The target is the archaeal addiction module toxin RelE: MVGWRVEFSSEAVRDLQFLETEAAKRIVKKLESITPYPQRHLSKIVGADDYKLRIGDYRVIIILVHGSKTIFVERVGHRKNVYKSLR

The starting binder is a nanobody of 124 residues: EVQLVESGGGVVQPGRSLRLSCAASGFELFLYSMHWVRQAPGKGLEWIGNIALAGSTNYNPSLKSLVTISRDDSTNTLYLQMNSLRAEDTAIYYCARGQGSGSGDYNFGGADYWGKGTLVTVSS

This is the structural model for those sequences.
Amino acid sequence: MVGWRVEFSSEAVRDLQFLETEAAKRIVKKLESITPYPQRHLSKIVGADDYKLRIGDYRVIIILVHGSKTIFVERVGHRKNVYKSLR
Amino acid sequence: EVQLVESGGGVVQPGRSLRLSCAASGFELFLYSMHWVRQAPGKGLEWIGNIALAGSTNYNPSLKSLVTISRDDSTNTLYLQMNSLRAEDTAIYYCARGQGSGSGDYNFGGADYWGKGTLVTVSS
């Protein structure tokens, strides 16, 4: 049984480093927890190939790479701001 | 100040196991790709493996069956478990902090901070 891997863009790493440590920890731990069945926890973003994961007021923007079973984290941010960074 | 301090090295007999520690200060381990690298006498640096954000690990294929990398975020400590040690595993072992995203990084390129290393001698 092969679970999914989590990988991060350079932007997502910087996003996490900007957050308060406890918020960053919650987000990273949630990402670890969804690796057996990631799609069960994700919502598709309308008009895009991207998915989102909700953790309280935070959102994680994700591409699923099915060929390598990779959860690729593009961006992390507060729900009010995270979609601005995709522009 | 960022610091990395390796410990747990020493003289061990062939066939035994050893766990090395790397205590990190000045940053949170879980936010970085962390690497183990070794250097045998008279040889160049050899990448052992890494642990990325969210816990993904990658290993040098020649060492994959012998080593395990883990971390304890509560103590901010990185570990290298080595099993079935052989004389060729004699080396100075370093931990290093990666500068990259952690995505697909199979080597220690771009590491910005290194420990001073801990010597492991495998000798009968």

The site spans a target strand, from Arg5 to Phe8, and the helical surface beside it. There the target offers hydrophobic side chains, including Phe8, Val13, Leu16, Ala24 and Val28, along with polar Gln17 and Thr21 and charged Lys25 and Glu32. The starting binder's CDR1 loop lies against the helical surface, while CDR2 and CDR3 form hydrogen bonds with the strand.

Residues are numbered sequentially along each chain, without an antibody numbering scheme. Each mutant is compared with its parent, the best design so far. Nothing here has been measured at the bench: the structures and the effects on binding are all computed predictions.

Problem: What do Glu28 to Asp and Asn58 to Trp do to affinity for the target?

Solution: They raise predicted affinity. In CDR1, Glu28 rests against target Thr21, whereas the shorter Asp forms a salt bridge with target Lys25, as framework Asp73 now does too. In CDR2, Trp58 replaces a hydrogen bond to target Arg5 with packing, and a broad aromatic ring is a natural partner for arginine. Binder Leu31 also takes over from Phe30 against target Ala24 and Lys25. Either substitution could account for the gain, and both pass into the new parent.

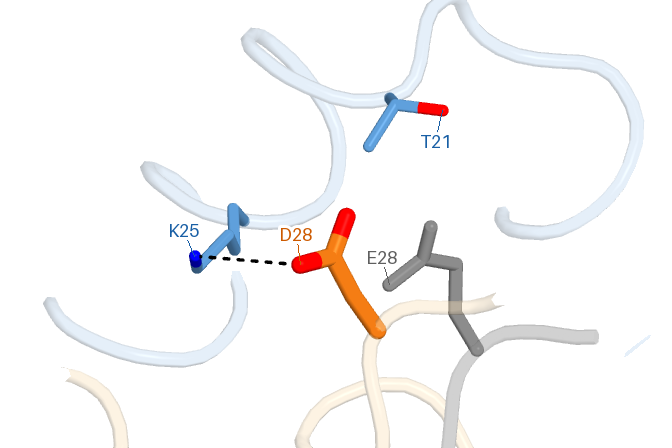
Glu28 to Asp is shown near target Thr21 and Lys25, with the old side chain gray, the new one orange and target residues blue. Throughout, dashed lines are the polar contacts of just the one model drawn; the discussion ignores those that don't recur across predictions.

Problem: With Leu31 to Thr, Thr57 to Glu and Gly100 to Ile, does the binder still hold the target as well?

Solution: No, it is predicted to hold far less well. In the parent, Leu31 lies on target Ala24, Lys25 and Val28, the Thr57 backbone hydrogen-bonds to target Arg5, and Gly100 in CDR3 grazes target Val13. The mutant cannot be placed reliably, so its contacts are unknown. A smaller, more polar residue at 31 may cover the helix poorly, but that change is not isolated. The parent stays.

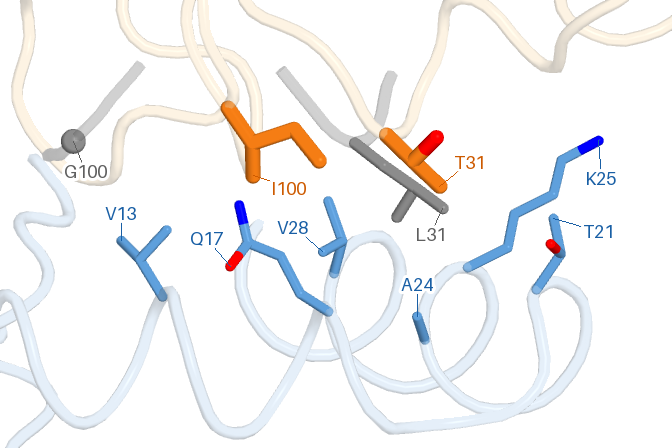
Leu31 to Thr and Gly100 to Ile are shown with target Val13, Ala24, Lys25 and Val28.

Problem: Do Gly100 to Ala and Ser103 to Asp, both in CDR3, make the nanobody bind better?

Solution: No, modelled binding is worse. Ala100 only brushes target Val13 and Gln17, adding little over glycine. Ser103 sits against target Glu7, while Asp103 has no lasting contact. Repulsion between the two carboxylates is a plausible cause, and neither substitution is kept.

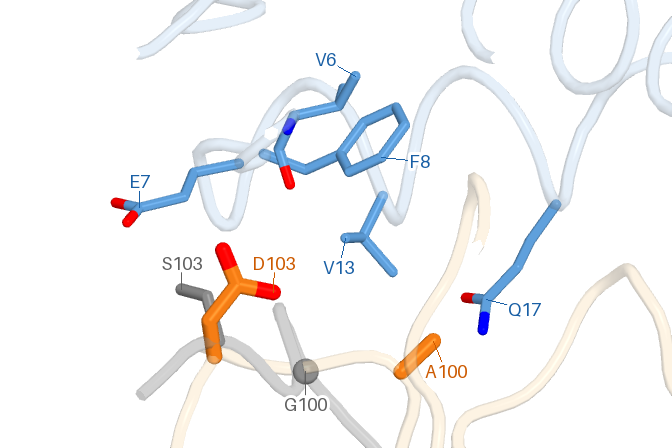
Gly100 to Ala and Ser103 to Asp are shown with target Glu7, Phe8, Val13 and Gln17.

Problem: Is the combination of Leu53 to Phe, Ser56 to Ala and Gly100 to Leu an upgrade?

Solution: No, it is a large predicted downgrade, with no trustworthy binding pose. In the parent's CDR2, Leu53 meets target Phe8 and Ser56 hydrogen-bonds to the backbone of target Val6. Alanine lacks the hydroxyl for that bond, and a rigid ring at 53 may fit badly. The effect of Leu100 cannot be separated from these, and the parent stands.

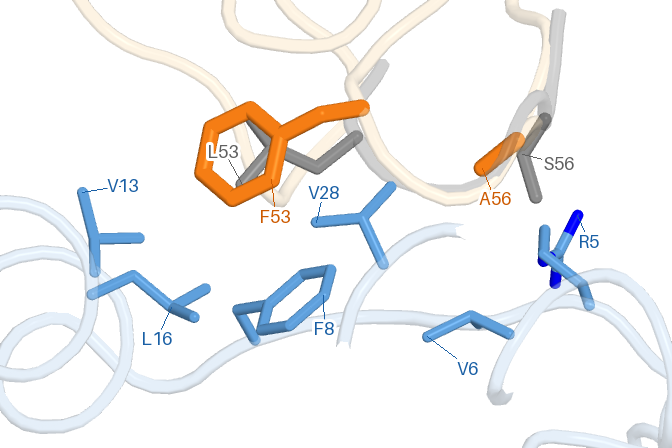
Leu53 to Phe and Ser56 to Ala are shown with target Arg5, Val6, Phe8 and Leu16.

Problem: What verdict describes binding after Asp28 to Gln, Leu31 to Asp and Ser56 to Leu?

Solution: Decline, and the predicted drop is steep. No dependable pose emerges, so only the old contacts offer clues. Gln28 lacks the charge for the salt bridge to target Lys25, Asp31 brings a charge toward nonpolar target Ala24 and Val28, and the Leu56 side chain cannot hydrogen-bond to target Val6. Any of these may contribute, and the mutant is dropped.

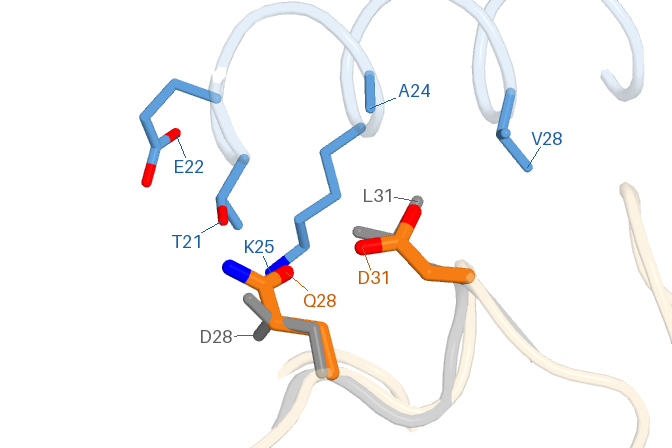
Leu31 to Asp and Asp28 to Gln are laid onto the parent's pose beside target Thr21, Ala24, Lys25 and Val28.

Problem: What is the impact of Ala54 to Asn and Gly100 to Leu on binding strength?

Solution: Computed binding strength decreases sharply, and the binder's position becomes uncertain. Ala54 in CDR2 nestles against target Val6, Phe8 and Glu32, whereas Gly100 scarcely reaches target Val13. A larger, polar asparagine may be hard to accommodate in alanine's place, though this pair alone cannot assign blame. The parent is retained.

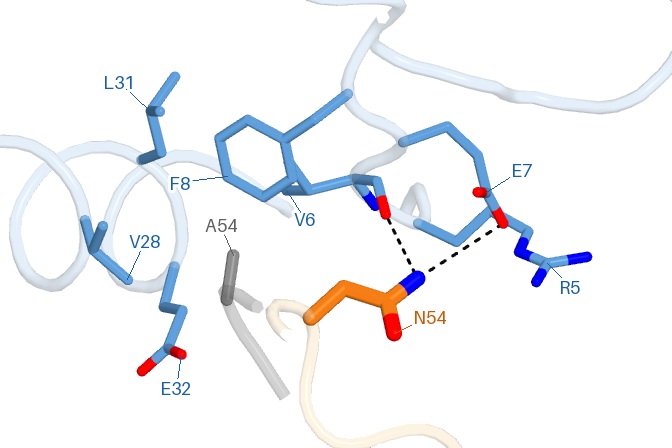
Ala54 to Asn is shown among target Val6, Phe8, Leu31 and Glu32.

Problem: What does Gln99 to Arg do to affinity?

Solution: It leaves predicted affinity about where it is. Neither side chain makes a persistent target contact from this CDR3 position, so the added charge seems to have no partner. Gln99 stays.

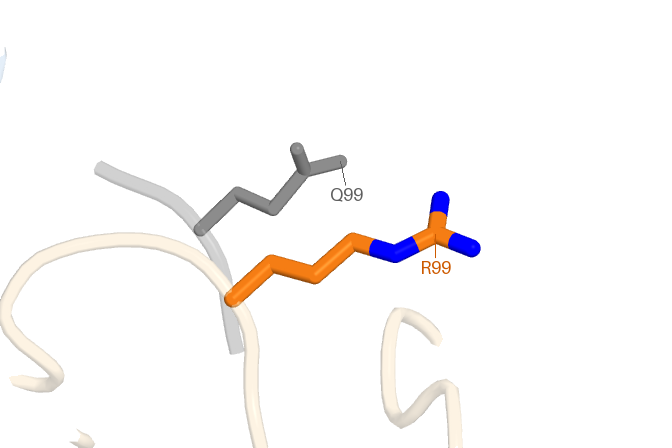
Gln99 to Arg is shown with no target residue near enough to draw.

Problem: Does a mutant with Leu29 to Phe, Leu53 to Met and Thr57 to Gln hold the target as well as its parent?

Solution: Yes, and it is predicted to hold even better. Met53 keeps the contact with target Phe8 and extends to target Leu16, as suits a longer, flexible hydrophobic chain. Position 29 still has no stable target contact, and position 57 keeps its backbone hydrogen bond to target Arg5. In CDR1, Phe30 settles onto target Thr21, Ala24 and Lys25, while Asp28 loses its salt bridge. Met53 is an appealing explanation, but the credit belongs to the set, and all three are carried forward.

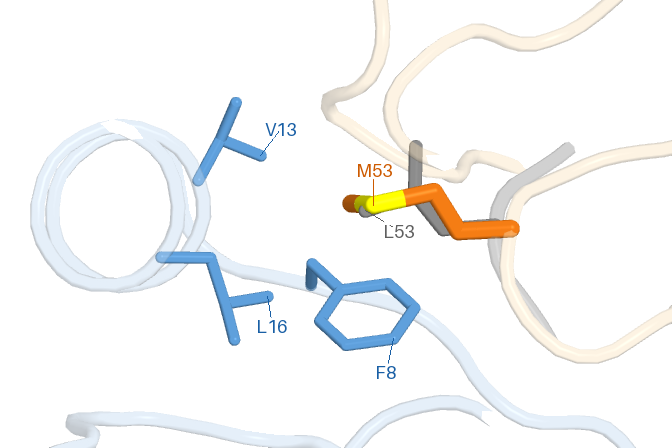
Leu53 to Met is shown with target Phe8, Val13 and Leu16.

Problem: Do Tyr32 to Arg, Ser56 to Asp and Gly102 to Ser improve binding?

Solution: No, predicted binding is much worse. Asp56 gains a salt bridge with target Arg5 but gives up serine's hydrogen bond to the target Val6 backbone, and the Gln57 backbone lets go of target Arg5. Binder positions 32 and 102 lose their faint contacts, and Met53 leaves target Leu16. The new charge pair apparently cannot make up for these losses, so the parent stays.

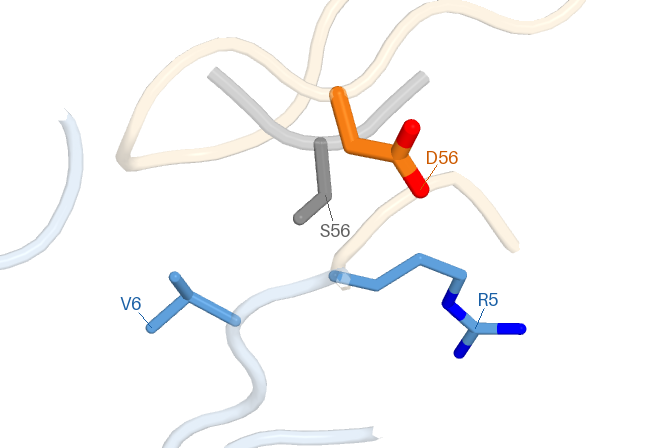
Ser56 to Asp is shown with target Arg5 and Val6.

Problem: Is Ala54 to Val an upgrade?

Solution: No, it is a predicted downgrade. Alanine touches target Val6, Phe8, Leu31 and Glu32. Valine loses target Leu31, although CDR1 picks up contacts with target Thr21 and Leu16. Since valine is also nonpolar, its branched bulk is the likely problem, and Ala54 is kept.

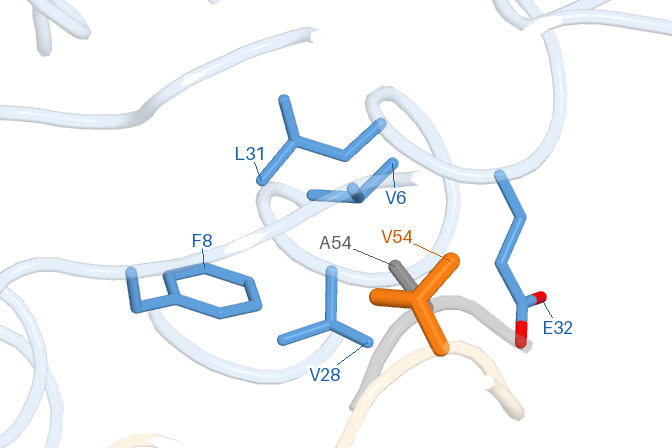
Ala54 to Val is shown among target Val6, Phe8, Val28, Leu31 and Glu32.

Problem: What is the binding consequence of Gly100 to Lys?

Solution: None, or nearly none, is predicted. Glycine only skims target Phe8 and Val13, while lysine lies against target Val13 and Gln17. Binder Phe30 meanwhile loses target Thr21. The extra packing may be offset by that loss or by placing a charge near a nonpolar surface. The parent is unchanged.

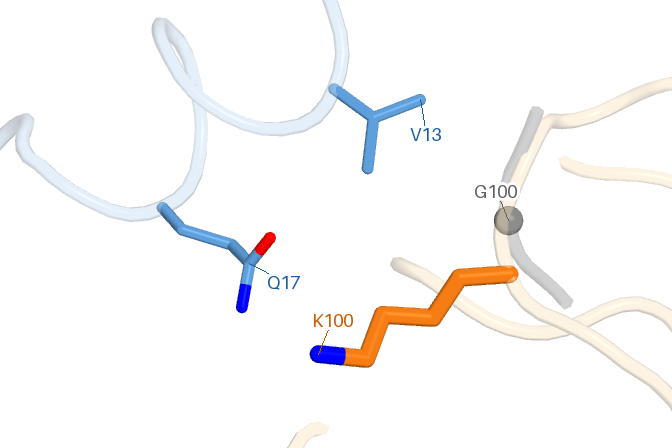
Gly100 to Lys is shown with target Val13 and Gln17.

Problem: How do Leu31 to Pro, Ser101 to Thr and Ser103 to Glu affect binding strength?

Solution: Predicted strength falls greatly, and no credible pose is found. In the parent, Leu31 contacts target Gln17, Ser101 pairs backbone to backbone with target Phe8, and Ser103 lightly touches target Glu7. Proline could distort CDR1, threonine could disturb the backbone pairing, and glutamate could be repelled by target Glu7. None is adopted.

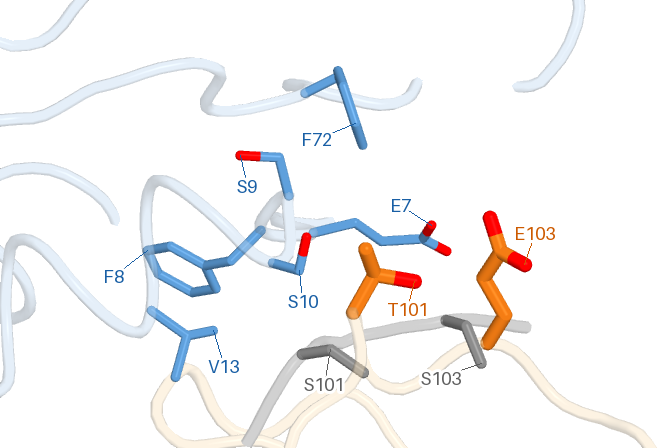
Ser101 to Thr and Ser103 to Glu are shown with target Glu7, Phe8, Ser9 and Ser10.

Problem: What does Gly100 to Leu, by itself, do to affinity?

Solution: It raises computed affinity. Leucine turns a glancing touch on target Val13 into hydrophobic packing, without lysine's charge. That apparently outweighs binder Leu31 leaving target Gln17 and Ala54 leaving target Glu32. Leu100 joins the parent. Its appearance in two poor earlier mutants suggests that the accompanying substitutions did the harm, although the parent was also different then.

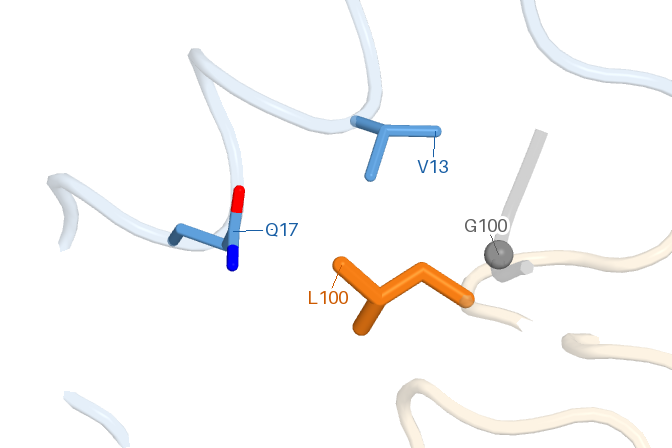
Gly100 to Leu is shown with target Val13 and Gln17.

Problem: After Met53 to Phe, Ser56 to Ile and Ser101 to Val, is the target held as firmly as before?

Solution: No, the expected hold is far weaker, and the complex cannot be modelled with confidence. The parent's Met53 fits among target Phe8, Leu16 and Val28, where a stiff ring may not. Ile56 removes the hydroxyl that bonds to target Val6, and Val101 replaces a serine in slight contact with target Phe8 and Val13. The individual effects are unresolved, and the parent remains.

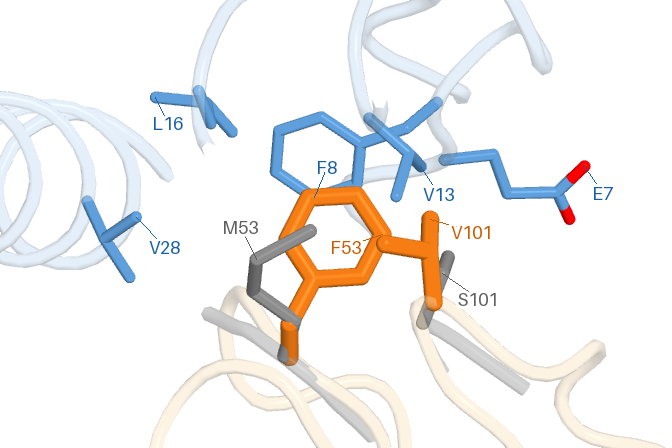
Met53 to Phe and Ser101 to Val are overlaid on the parent's pose with target Phe8, Val13, Leu16 and Val28.

Problem: Does binding go up with Tyr32 to Asn, Met53 to Leu and Leu100 to Arg?

Solution: No, it is predicted to drop a long way. Leu53 retains target Phe8 but misses target Leu16 and Val28. Arg100 lies against target Gln17 instead of Val13, and position 32 has no firm contact before or after. Reduced hydrophobic packing from CDR2 and CDR3 probably explains the result, and the mutant is set aside.

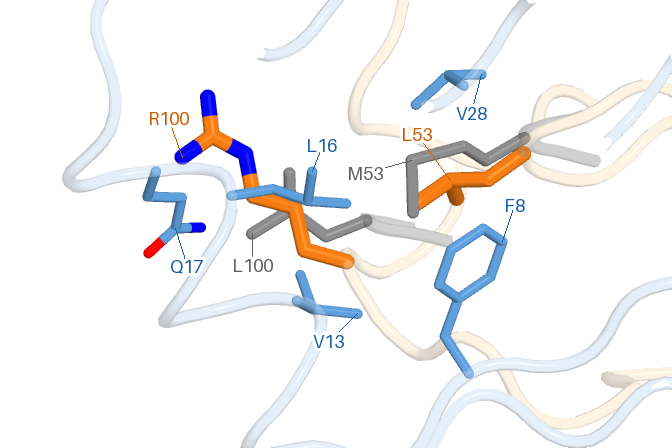
Met53 to Leu and Leu100 to Arg are shown with target Phe8, Val13, Leu16, Gln17 and Val28.

Problem: Does Leu100 to Gln count as an upgrade?

Solution: No, the prediction is a downgrade. Glutamine still meets target Val13 and adds a hydrogen bond to target Gln17, but Met53 slips off target Leu16 and Val28, and Ser103 off target Glu7. A hydrogen bond that competes with water may be poor compensation for that packing. Leu100 stays.

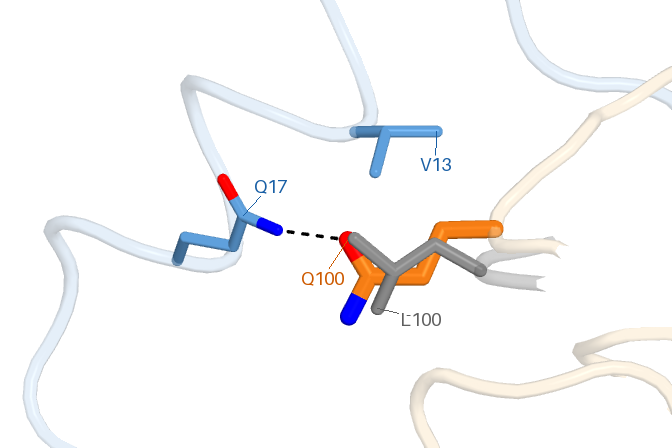
Leu100 to Gln is shown with target Val13 and Gln17.

Problem: Which word sums up the effect of Met53 to Leu and Gln57 to Thr on binding?

Solution: Decline, as predicted against the parent. Thr57 preserves the backbone hydrogen bond to target Arg5, while Leu53 again reaches only target Phe8, losing target Leu16 and Val28. Binder Ser103 also leaves target Glu7. The contacts point to position 53, though a contribution from 57 is not excluded. Neither reversion is kept.

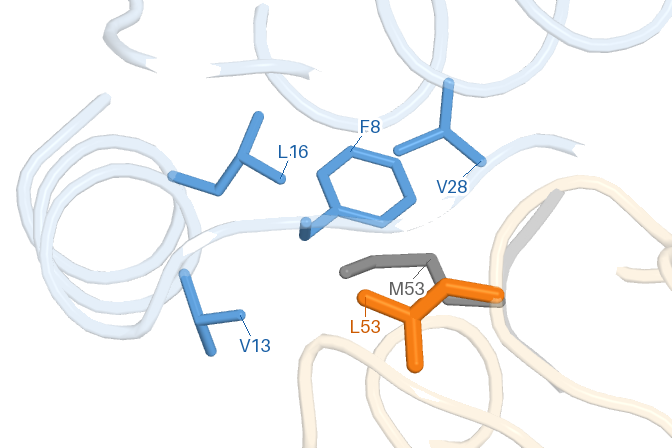
Met53 to Leu is shown with target Phe8, Val13, Leu16 and Val28.

The best design overall is: EVQLVESGGGVVQPGRSLRLSCAASGFDFFLYSMHWVRQAPGKGLEWIGNIAMAGSQWYNPSLKSLVTISRDDSTNTLYLQMNSLRAEDTAIYYCARGQLSGSGDYNFGGADYWGKGTLVTVSS

It carries Glu28 to Asp, Leu29 to Phe, Leu53 to Met, Thr57 to Gln, Asn58 to Trp and Gly100 to Leu. It is predicted to bind far better than the starting nanobody, and its interface is modelled with confidence.

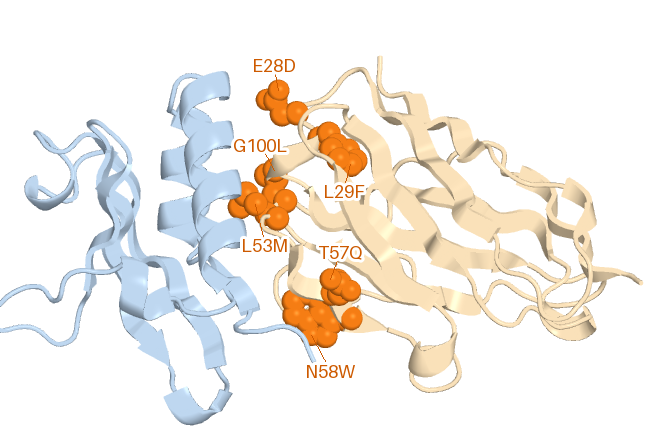
The final complex is shown with the target pale blue, the binder pale orange and the side chains that differ from the start as orange spheres.

Against this target, the predictions favor a binder that covers the hydrophobic surface while keeping its hydrogen bonds to the strand. Binder Phe30 lies across target Thr21, Ala24, Lys25 and Val28. A flexible methionine at 53 reaches target Phe8, Leu16 and Val28, and a small alanine at 54 fits against target Val6 and Phe8. At 100, nonpolar leucine suits target Val13, whereas lysine brings no predicted gain over glycine and glutamine falls short of leucine. Along the strand, the favored arrangement has Ser56 bonded to the target Val6 backbone, with the Gln57 backbone and Trp58 engaging target Arg5.

The predictions discourage extra bulk at binder position 54. With less certainty, because these substitutions come in groups, they also discourage replacing Ser56, exchanging binder Leu31 for a polar residue or proline, putting phenylalanine at 53, and placing an acidic side chain at 103 beside target Glu7.